# Mutating an antibody against a Porphyromonas RNA-binding protein

Our target was an RNA-binding protein from Porphyromonas, or possibly one domain of it.

Target sequence: MQKRYPEKIGTVLKEWLEKEADFAEGVYQDKALQLFRKKMAPIAGHIKESSCRHNTLYVRMRSSAMAQMLRENKEQIMQSINEDLNYIAIEDIRIFN

Starting antibody Fv, numbered sequentially along each chain: VH: EVQLVESGGGLVQPGGSLRLSCAASGYTISDYANNWVRQAPGKGLEWVGMIIPDHGLLRYNQKFKDRFTISVDKSKNTLYLQMNSLRAEDTAVYYCARSLLKGYRSPFGYWGQGTLVTVSS VL: DIQMTQSPSSLSASVGDRVTITCRASKTVRKSLAWYQQKPGKAPKLLIYSASSLQSGVPSRFSGSGSGTDFTLTISSLQPEDFATYYCQQSRYIVYTFGQGTKVEIK

Here is the predicted structure of the unmutated complex.
Amino acid sequence: MQKRYPEKIGTVLKEWLEKEADFAEGVYQDKALQLFRKKMAPIAGHIKESSCRHNTLYVRMRSSAMAQMLRENKEQIMQSINEDLNYIAIEDIRIFN
Amino acid sequence: EVQLVESGGGLVQPGGSLRLSCAASGYTISDYANNWVRQAPGKGLEWVGMIIPDHGLLRYNQKFKDRFTISVDKSKNTLYLQMNSLRAEDTAVYYCARSLLKGYRSPFGYWGQGTLVTVSS
Amino acid sequence: DIQMTQSPSSLSASVGDRVTITCRASKTVRKSLAWYQQKPGKAPKLLIYSASSLQSGVPSRFSGSGSGTDFTLTISSLQPEDFATYYCQQSRYIVYTFGQGTKVEIK
Repeated sequence: MQKRYPEKIGTVLKEWLEKEADFAEGVYQDKALQLFRKKMAPIAGHIKESSCRHNTLYVRMRSSAMAQMLRENKEQIMQSINEDLNYIAIEDIRIFN
Repeated sequence: EVQLVESGGGLVQPGGSLRLSCAASGYTISDYANNWVRQAPGKGLEWVGMIIPDHGLLRYNQKFKDRFTISVDKSKNTLYLQMNSLRAEDTAVYYCARSLLKGYRSPFGYWGQGTLVTVSS
Repeated sequence: DIQMTQSPSSLSASVGDRVTITCRASKTVRKSLAWYQQKPGKAPKLLIYSASSLQSGVPSRFSGSGSGTDFTLTISSLQPEDFATYYCQQSRYIVYTFGQGTKVEIK
């Protein structure tokens, strides 16, 4: 079968594959947020809001003491989430109070 | 314990072919990103390509795409690198490496000891 | 392809010194940055993943920092066994690319 698509089509395919990779990232980031909320259930009353985008969890805490405790443990929390997912979904946790 | 053992390296003439093997133990090879990385003598590291068999994901450094083929034999838990049309610049130690976690964005947590390929007339 | 540029290409330091190696990516790799140690005749060994996460079994004198395009590996108190070549690697985009390496020599 003769190719009708010159090198411009090769560029479009590359861009399409990059979009597919970004979609898979979104699925894992949603799973990571859900897993974070499950793991933090015992302290959920101290969490004002949480979200995940660009491989980063954003967490607003109601108290500075709980915010500091979370900051001191964020590496372990990220590692736990990523290990449970068996995928590097979270690369940082940014904590606000 | 995860272990990776490369074999099949040796001396080959330009234009020749060689198949490298990487025997894996301590994990199921089809579950992870399995990579080939090479290092020319005295030089840095260069990624060759990878396969994630369960995801049907096969990717190459485009420098090698037409000459090198990565495959897996699930029954032997073994990764292969078929190298064709070899050139002097393909002289290197070839490593197999498994991703630390599943997925293609993971770095390489486990490495074999490498096998030397020498392409010389 | 994303170019990974390490600095310096080599350095000499004494046991006990604080050593800093930098790695710059030609476009953002977010936190998808790893550091490897390689001793002569040996395979690379993963030290740091996700820019700052210490791999299991790696001494705590090793630390990593940075995001986006600029990354740093720090050895807080250099030991004789840290004589090696260090590589950064991005895993955000295929093709995966490594820095050119930094050779650390003990004075």

Every structure and every verdict on binding here was computed, with no experiment behind it.

## Light R30Y

We began in CDR-L1 with light R30Y, replacing an arginine that hydrogen-bonded to target Asn55. The candidate scored above the starting design and became the parent, the design on which further mutations were made.

Tyr30 itself found no lasting partner, but the pose shifted. Light Ser50 now packed against and hydrogen-bonded to target Glu91, while light Tyr49 traded its bond to target Gln79 for contact with Ile88. The benefit may have come from this repositioning.

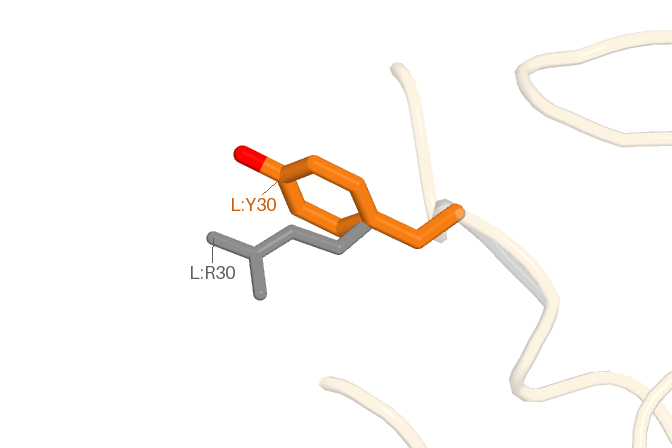
Light R30Y, with the old side chain gray and the new one orange; target residues, blue in other close-ups, are too distant to appear. Throughout, dashed lines are the polar contacts of just the one model drawn; the text follows the consensus of the predictions, so the two can differ.

## Heavy L101Y and light K31R

Next came heavy L101Y with light K31R. In the parent, heavy Leu101 of CDR-H3 rested against target Asn82, Asn86, Tyr87 and Ile88, and light Lys31 of CDR-L1 lay against target Glu91 and Asp92. The pair ranked higher, and both were carried forward.

Heavy Tyr101 covered the same target loop and touched Glu83 in place of Asn82. Light Arg31 kept its acidic neighbours and added a hydrogen bond to the target's Glu91 backbone. Either the broad ring or arginine's extra hydrogen-bond donors could have helped.

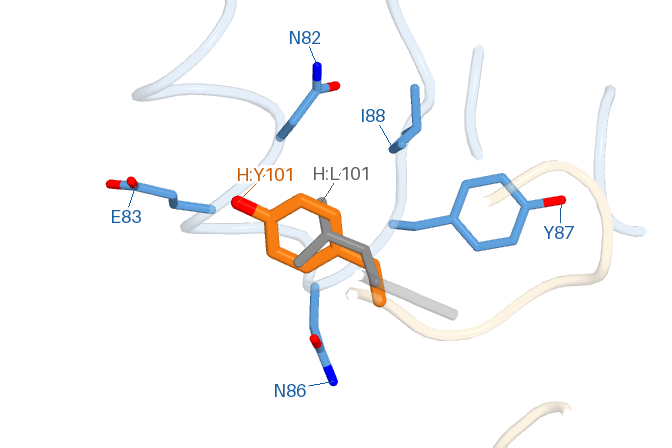
Heavy L101Y beside target Asn82, Glu83, Asn86, Tyr87 and Ile88.

## Heavy N34M and Y104T

Heavy N34M changed a CDR-H1 residue with no stable target contact, and heavy Y104T removed a CDR-H3 ring that leaned on target Ala21 and Glu25. The candidate scored about level with the parent, which stayed.

Neither new residue engaged the target. Heavy Arg59 also lost its packing against target Glu18, and heavy Arg105 its bond to target Asn55. Apparently these contacts were dispensable.

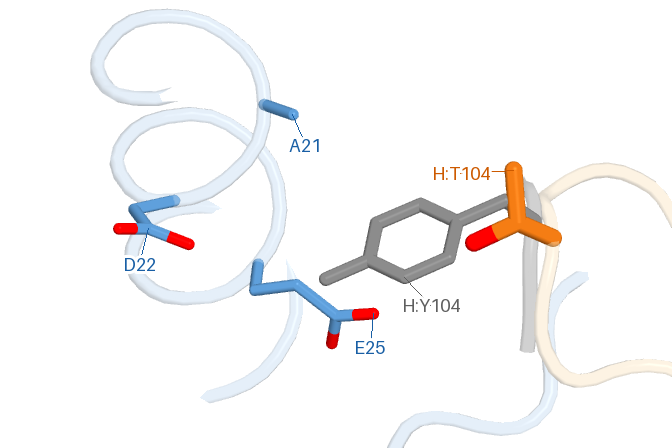
Heavy Y104T near target Ala21, Asp22 and Glu25.

## Heavy P53L

What about heavy P53L, at a CDR-H2 proline with no regular partner on the target? The ranking hardly moved, and the parent was retained.

The leucine made no lasting contact either, which probably explained the tolerance. Light Tyr49 came away from target Ile88 at no evident cost.

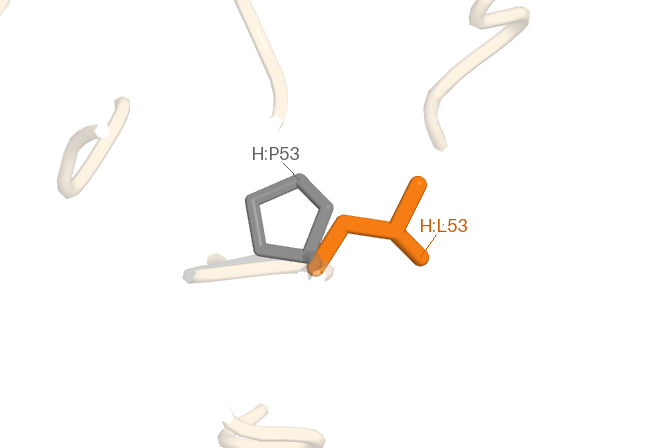
Heavy P53L, with no target residue near enough to draw.

## Heavy R59E and Y104N, light S32N

This candidate combined heavy R59E, heavy Y104N and light S32N. Heavy Arg59 in CDR-H2 had touched target Lys14 and formed a salt bridge with Glu18, heavy Tyr104 had met target Ala21 and Glu25, and light Ser32 in CDR-L1 had hydrogen-bonded to target Glu91. The combination was inferior by the score and was dropped.

In a shifted pose, heavy Glu59 paired with target Lys19, heavy Asn104 bonded to the target backbone at Asp22 and Phe23, and CDR-H2 gathered against that phenylalanine. Light Asn32 still held target Glu91. However, heavy Arg105 lost its salt bridge to target Glu91 and its bond to the Ile88 backbone, which may have outweighed the gains.

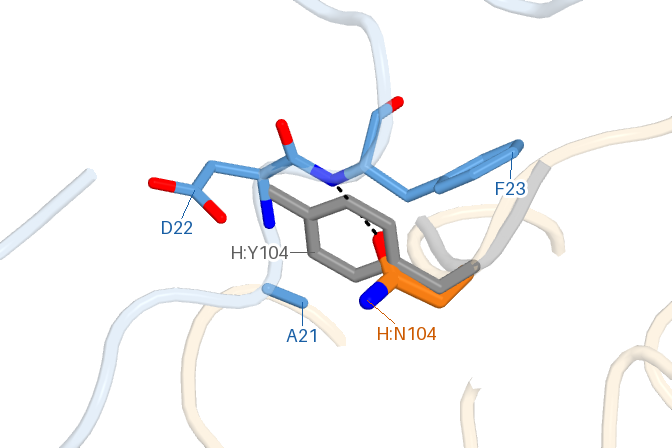
Heavy Y104N with target Ala21, Asp22 and Phe23.

## Heavy K102V and G103K, light L54D

Here we had heavy K102V, heavy G103K and light L54D. Heavy Lys102 bonded backbone to backbone with target Asn86, heavy Gly103 grazed target Tyr87, and light Leu54 in CDR-L2 just reached target Gln79. The candidate scored far below the parent.

Heavy Val102 touched target Asn86 without the backbone bond, heavy Lys103 pressed against target Tyr28 and Tyr87, and light Asp54 remained marginal. A branched valine and the loss of a flexible glycine may have distorted CDR-H3, though no mutation was tested alone.

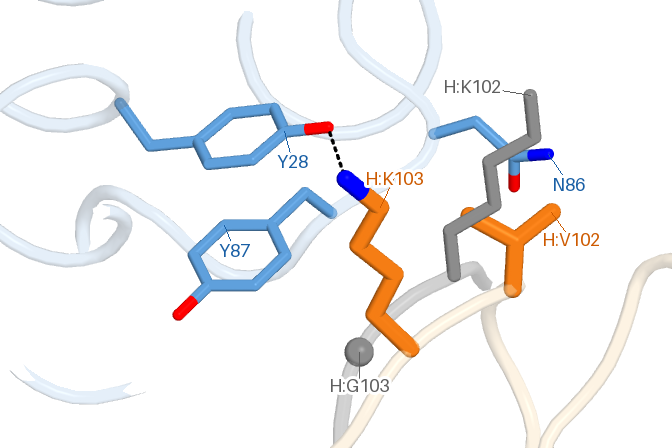
Heavy K102V and G103K alongside target Tyr28, Asn86 and Tyr87.

## Light R31Y and S52Y

Light R31Y replaced the arginine lying against target Glu91 and Asp92, while light S52Y replaced a CDR-L2 serine bonded to target Glu75. Together they ranked much lower, and neither was kept.

Both tyrosines hydrogen-bonded to target Glu75 and contacted Met78, but the pose moved. Light residue 31 no longer bonded to the target's Glu91 backbone, and light Ser53 lost its bond to target Glu75. The added bulk seemed to displace a better polar arrangement.

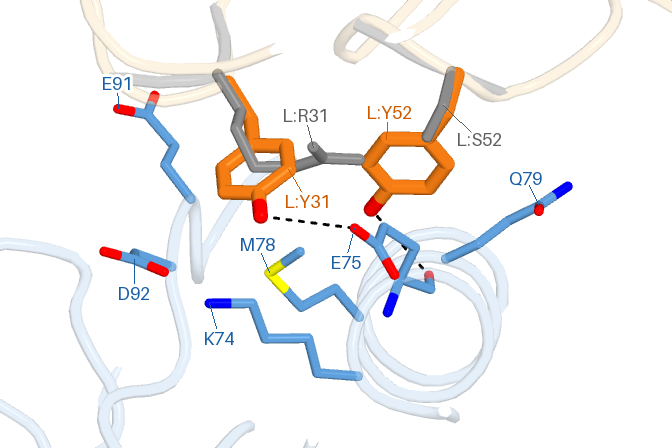
Light R31Y and S52Y among target Glu75, Met78, Glu91 and Asp92.

## Heavy Y101M and light Y30R

Heavy Y101M altered the ring covering target Glu83 and Asn86 through Ile88, and light Y30R restored arginine where tyrosine had no firm contact. The result was roughly a tie, so the parent stood.

Methionine covered the same patch plus target Asn82, suggesting that a flexible hydrophobic chain could serve there. Light Arg30 bonded to the target's His54 backbone and formed a salt bridge with Glu91, while heavy Arg105 lost its links to target Glu91 and Ile88. Gains and losses perhaps cancelled.

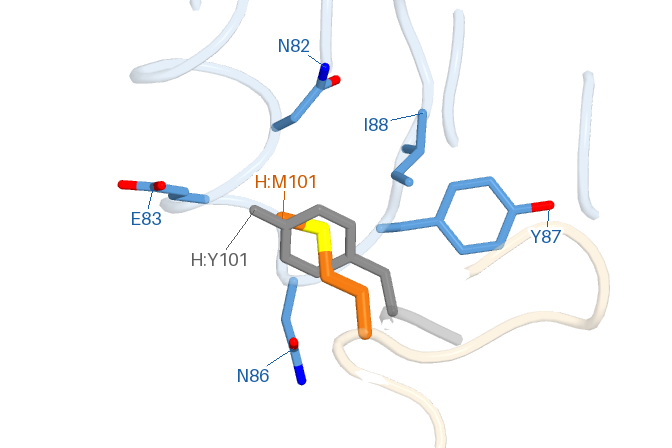
Heavy Y101M beside target Asn82, Glu83, Asn86, Tyr87 and Ile88.

## Heavy R59G, light S32A and S50Y

We then came to heavy R59G, light S32A and light S50Y. The arginine had contacted target Lys14 and Glu18, light Ser32 had bonded to target Glu91, and light Ser50 in CDR-L2 had sat against that same glutamate. By the score, this candidate was greatly inferior to the parent.

No reliable pose emerged, so we had no new contacts to inspect. Removing a hydroxyl and adding a large ring beside target Glu91 could plausibly have spoiled its surroundings.

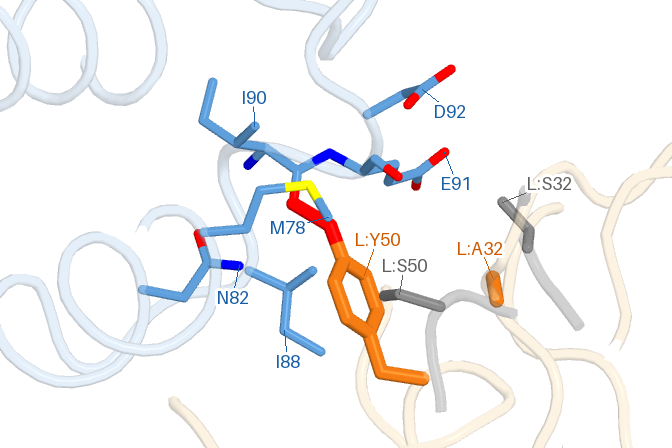
Light S50Y and S32A with target Met78, Asn82, Ile88, Ile90, Glu91 and Asp92.

## Heavy G56P and Y101I

Heavy G56P changed a CDR-H2 glycine that brushed target Leu17, and heavy Y101I changed the tyrosine over target Glu83, Asn86, Tyr87 and Ile88. The pair ranked far lower and was discarded.

The complex could not be placed with confidence. Since leucine and methionine had been accommodated at heavy 101, loss of the ring alone seemed an unlikely cause. Isoleucine's branching near the backbone and proline's rigidity were both suspects.

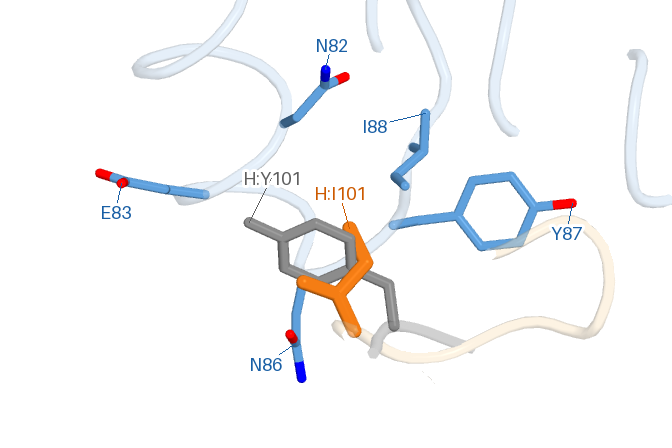
Heavy Y101I near target Asn82, Glu83, Asn86, Tyr87 and Ile88.

## Light Y93S

Light Y93S trimmed a CDR-L3 tyrosine that had no persistent contact with the target. It scored much like the parent and was not adopted.

Serine was similarly unengaged, so this position probably contributed little. Heavy Arg59 again lost its packing against target Glu18 without a clear penalty.

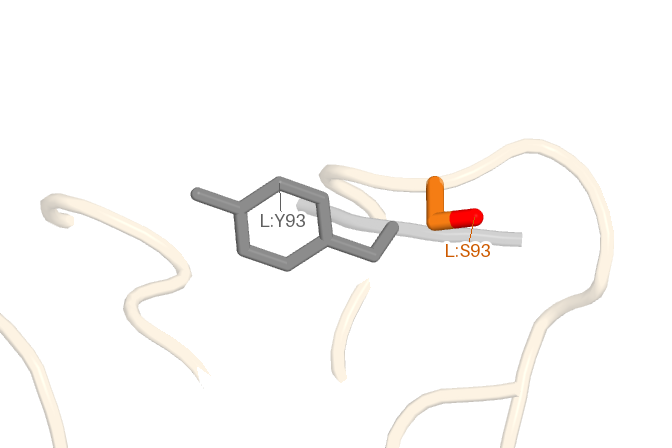
Light Y93S, with no target residue within drawing distance.

## Heavy Y101K, light R31Y and S32N

Heavy Y101K replaced the ring on target Glu83 and the Asn86 to Ile88 loop, while light R31Y and S32N replaced residues hydrogen-bonded to target Glu91. This candidate scored far below the parent, which remained in place.

Its pose was too uncertain to interpret. A charge on the partly hydrophobic loop may have hurt, but each light mutation had also appeared in an earlier, lower-ranked candidate.

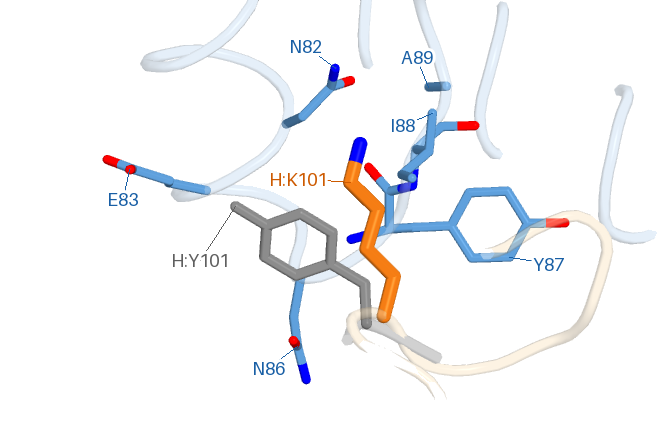
Heavy Y101K, overlaid on the parent's pose, with target Asn82, Glu83 and Asn86 through Ala89.

## Heavy Y32N and light S52R

Heavy Y32N shortened a CDR-H1 residue that hydrogen-bonded to target Asn86, and light S52R lengthened the serine bonded to target Glu75. The parent ranked much higher than this candidate and was kept.

Again there was no trustworthy pose. Asparagine may have been too short to reach, or arginine too large to fit despite its complementary charge.

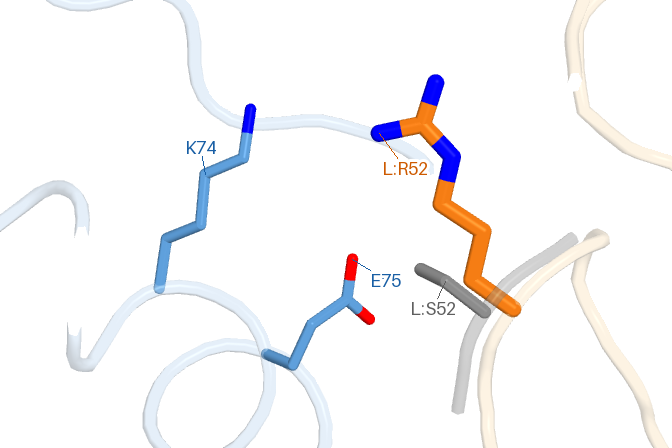
Light S52R next to target Lys74 and Glu75.

## Heavy P53L and L57I, light S91Y

Heavy P53L returned, now with heavy L57I in CDR-H2 and light S91Y in CDR-L3. None of the old residues had a consistent target contact. The candidate was superior by the score, and all three mutations entered the parent.

Light Tyr91 reached target Glu91, packing against it and forming a hydrogen bond, while neither heavy residue engaged the target. Tyrosine's longer reach was the likeliest explanation, particularly as P53L alone had changed little, but S91Y was never isolated.

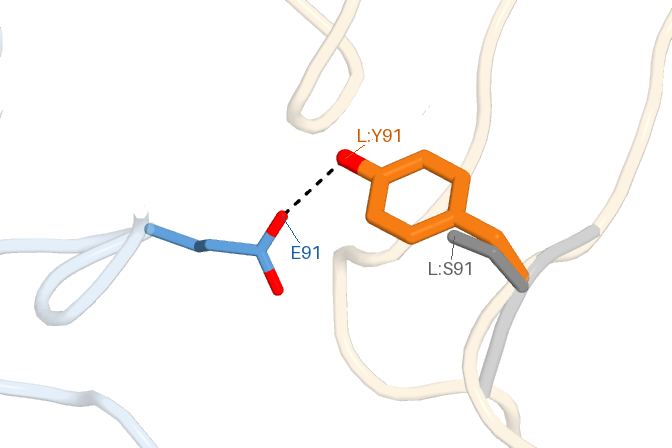
Light S91Y with target Glu91.

## Light R31Y

Now light R31Y appeared by itself, at the arginine that touched target Glu91 and Asp92 and bonded to the Glu91 backbone. It ranked far lower than the new parent and was rejected.

Tyrosine still touched both acids and bonded to target Asp92, but the backbone bond disappeared, as did the packing of light Tyr91 against target Glu91. This time we could blame one mutation. Lysine and arginine had both been accommodated, so this acidic patch probably favored a positive charge.

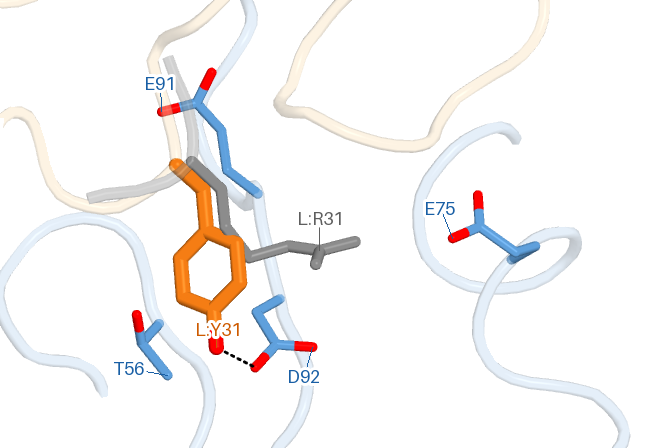
Light R31Y among target Thr56, Glu75, Glu91 and Asp92.

## Heavy R59T and G103I, light Y30H

This candidate carried heavy R59T, heavy G103I and light Y30H. In the current parent, heavy Arg59 had no settled contact, heavy Gly103 skimmed target Tyr87, and light Tyr30 rested on target His54. The trio scored far below that parent.

The antibody adopted a different pose, with heavy Thr59 on target Leu17, heavy Ile103 on target Tyr28 and Tyr87, and light His30 disengaged. As with G103K, a side chain at heavy 103 may have crowded the interface, though other mutations accompanied it both times.

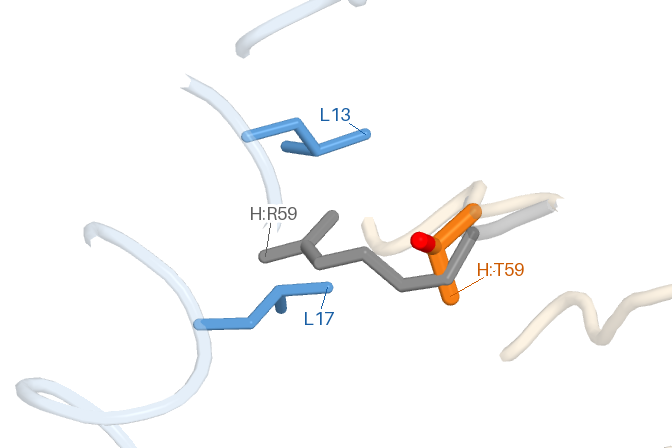
Heavy R59T near target Leu13 and Leu17.

## Heavy S106N

Heavy S106N changed a CDR-H3 serine that only just met target Ile88. The score was essentially unchanged, and serine stayed.

Asparagine made the same glancing contact, suggesting that either small polar residue could fit without adding much.

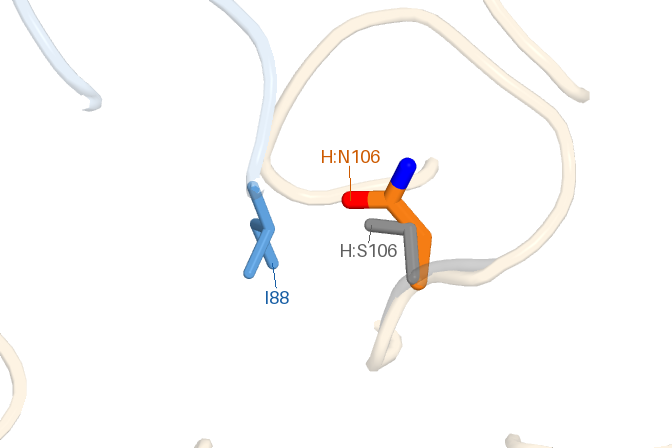
Heavy S106N beside target Ile88.

## Light S50K

Light S50K put lysine in place of a serine that nestled against target Glu91 and hydrogen-bonded to it. The candidate ranked far lower and was set aside.

It yielded no dependable pose. Together with the earlier candidate containing S50Y, this suggested a tight space in which small size mattered more than opposite charge.

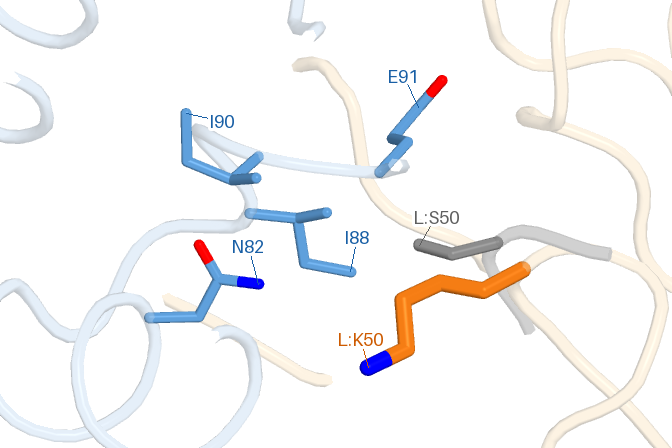
Light S50K with target Asn82, Ile88, Ile90 and Glu91.

## Heavy P53L, L57I and L101Y with light R30Y, K31R and S91Y

The best design overall carried these six mutations. It scored far above the starting antibody, and its interface was predicted with confidence.

Final sequences: VH: EVQLVESGGGLVQPGGSLRLSCAASGYTISDYANNWVRQAPGKGLEWVGMIILDHGILRYNQKFKDRFTISVDKSKNTLYLQMNSLRAEDTAVYYCARSLYKGYRSPFGYWGQGTLVTVSS VL: DIQMTQSPSSLSASVGDRVTITCRASKTVYRSLAWYQQKPGKAPKLLIYSASSLQSGVPSRFSGSGSGTDFTLTISSLQPEDFATYYCQQYRYIVYTFGQGTKVEIK

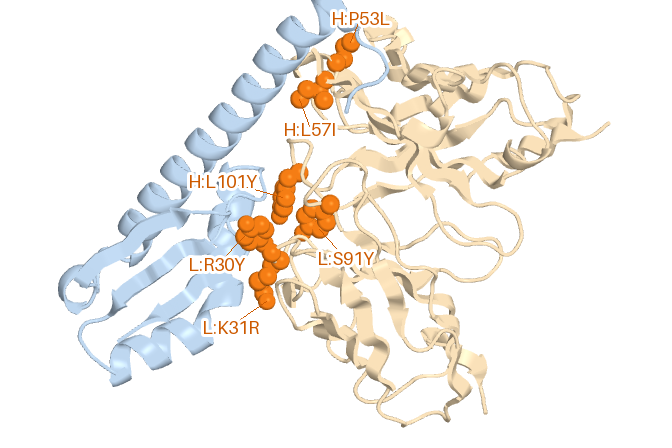
The whole complex, with the target pale blue, the antibody pale orange and the side chains that differ from the start as orange spheres.

So what did this target want? The predictions favored surrounding target Glu91 with hydrogen-bond donors and positive charge: small serines at light 32 and 50, a long-reaching tyrosine at light 91, and arginines at light 31 and heavy 105. That heavy arginine also paired with target Glu25 and bonded to the Ile88 backbone.

They also favored covering the target loop from Asn86 to Ile88. This called for a large, uncharged side chain such as tyrosine or methionine at heavy 101, with heavy Pro107 against target Ile88, and with heavy Tyr32 and the heavy Lys102 backbone bonded to target Asn86. Elsewhere, light Ser52 and Ser53 held target Glu75, light Tyr30 met target His54, and light Arg92 bonded to target Asn55.

The clearest things to avoid for predicted binding were tyrosine at light 31 and lysine at light 50. Less certainly, because the mutations came in groups, the predictions argued against bulk at light 52, replacing heavy Gly103, and isoleucine or lysine at heavy 101. Extra contacts elsewhere did not compensate when the fit around target Glu91 or Asn86 was disturbed.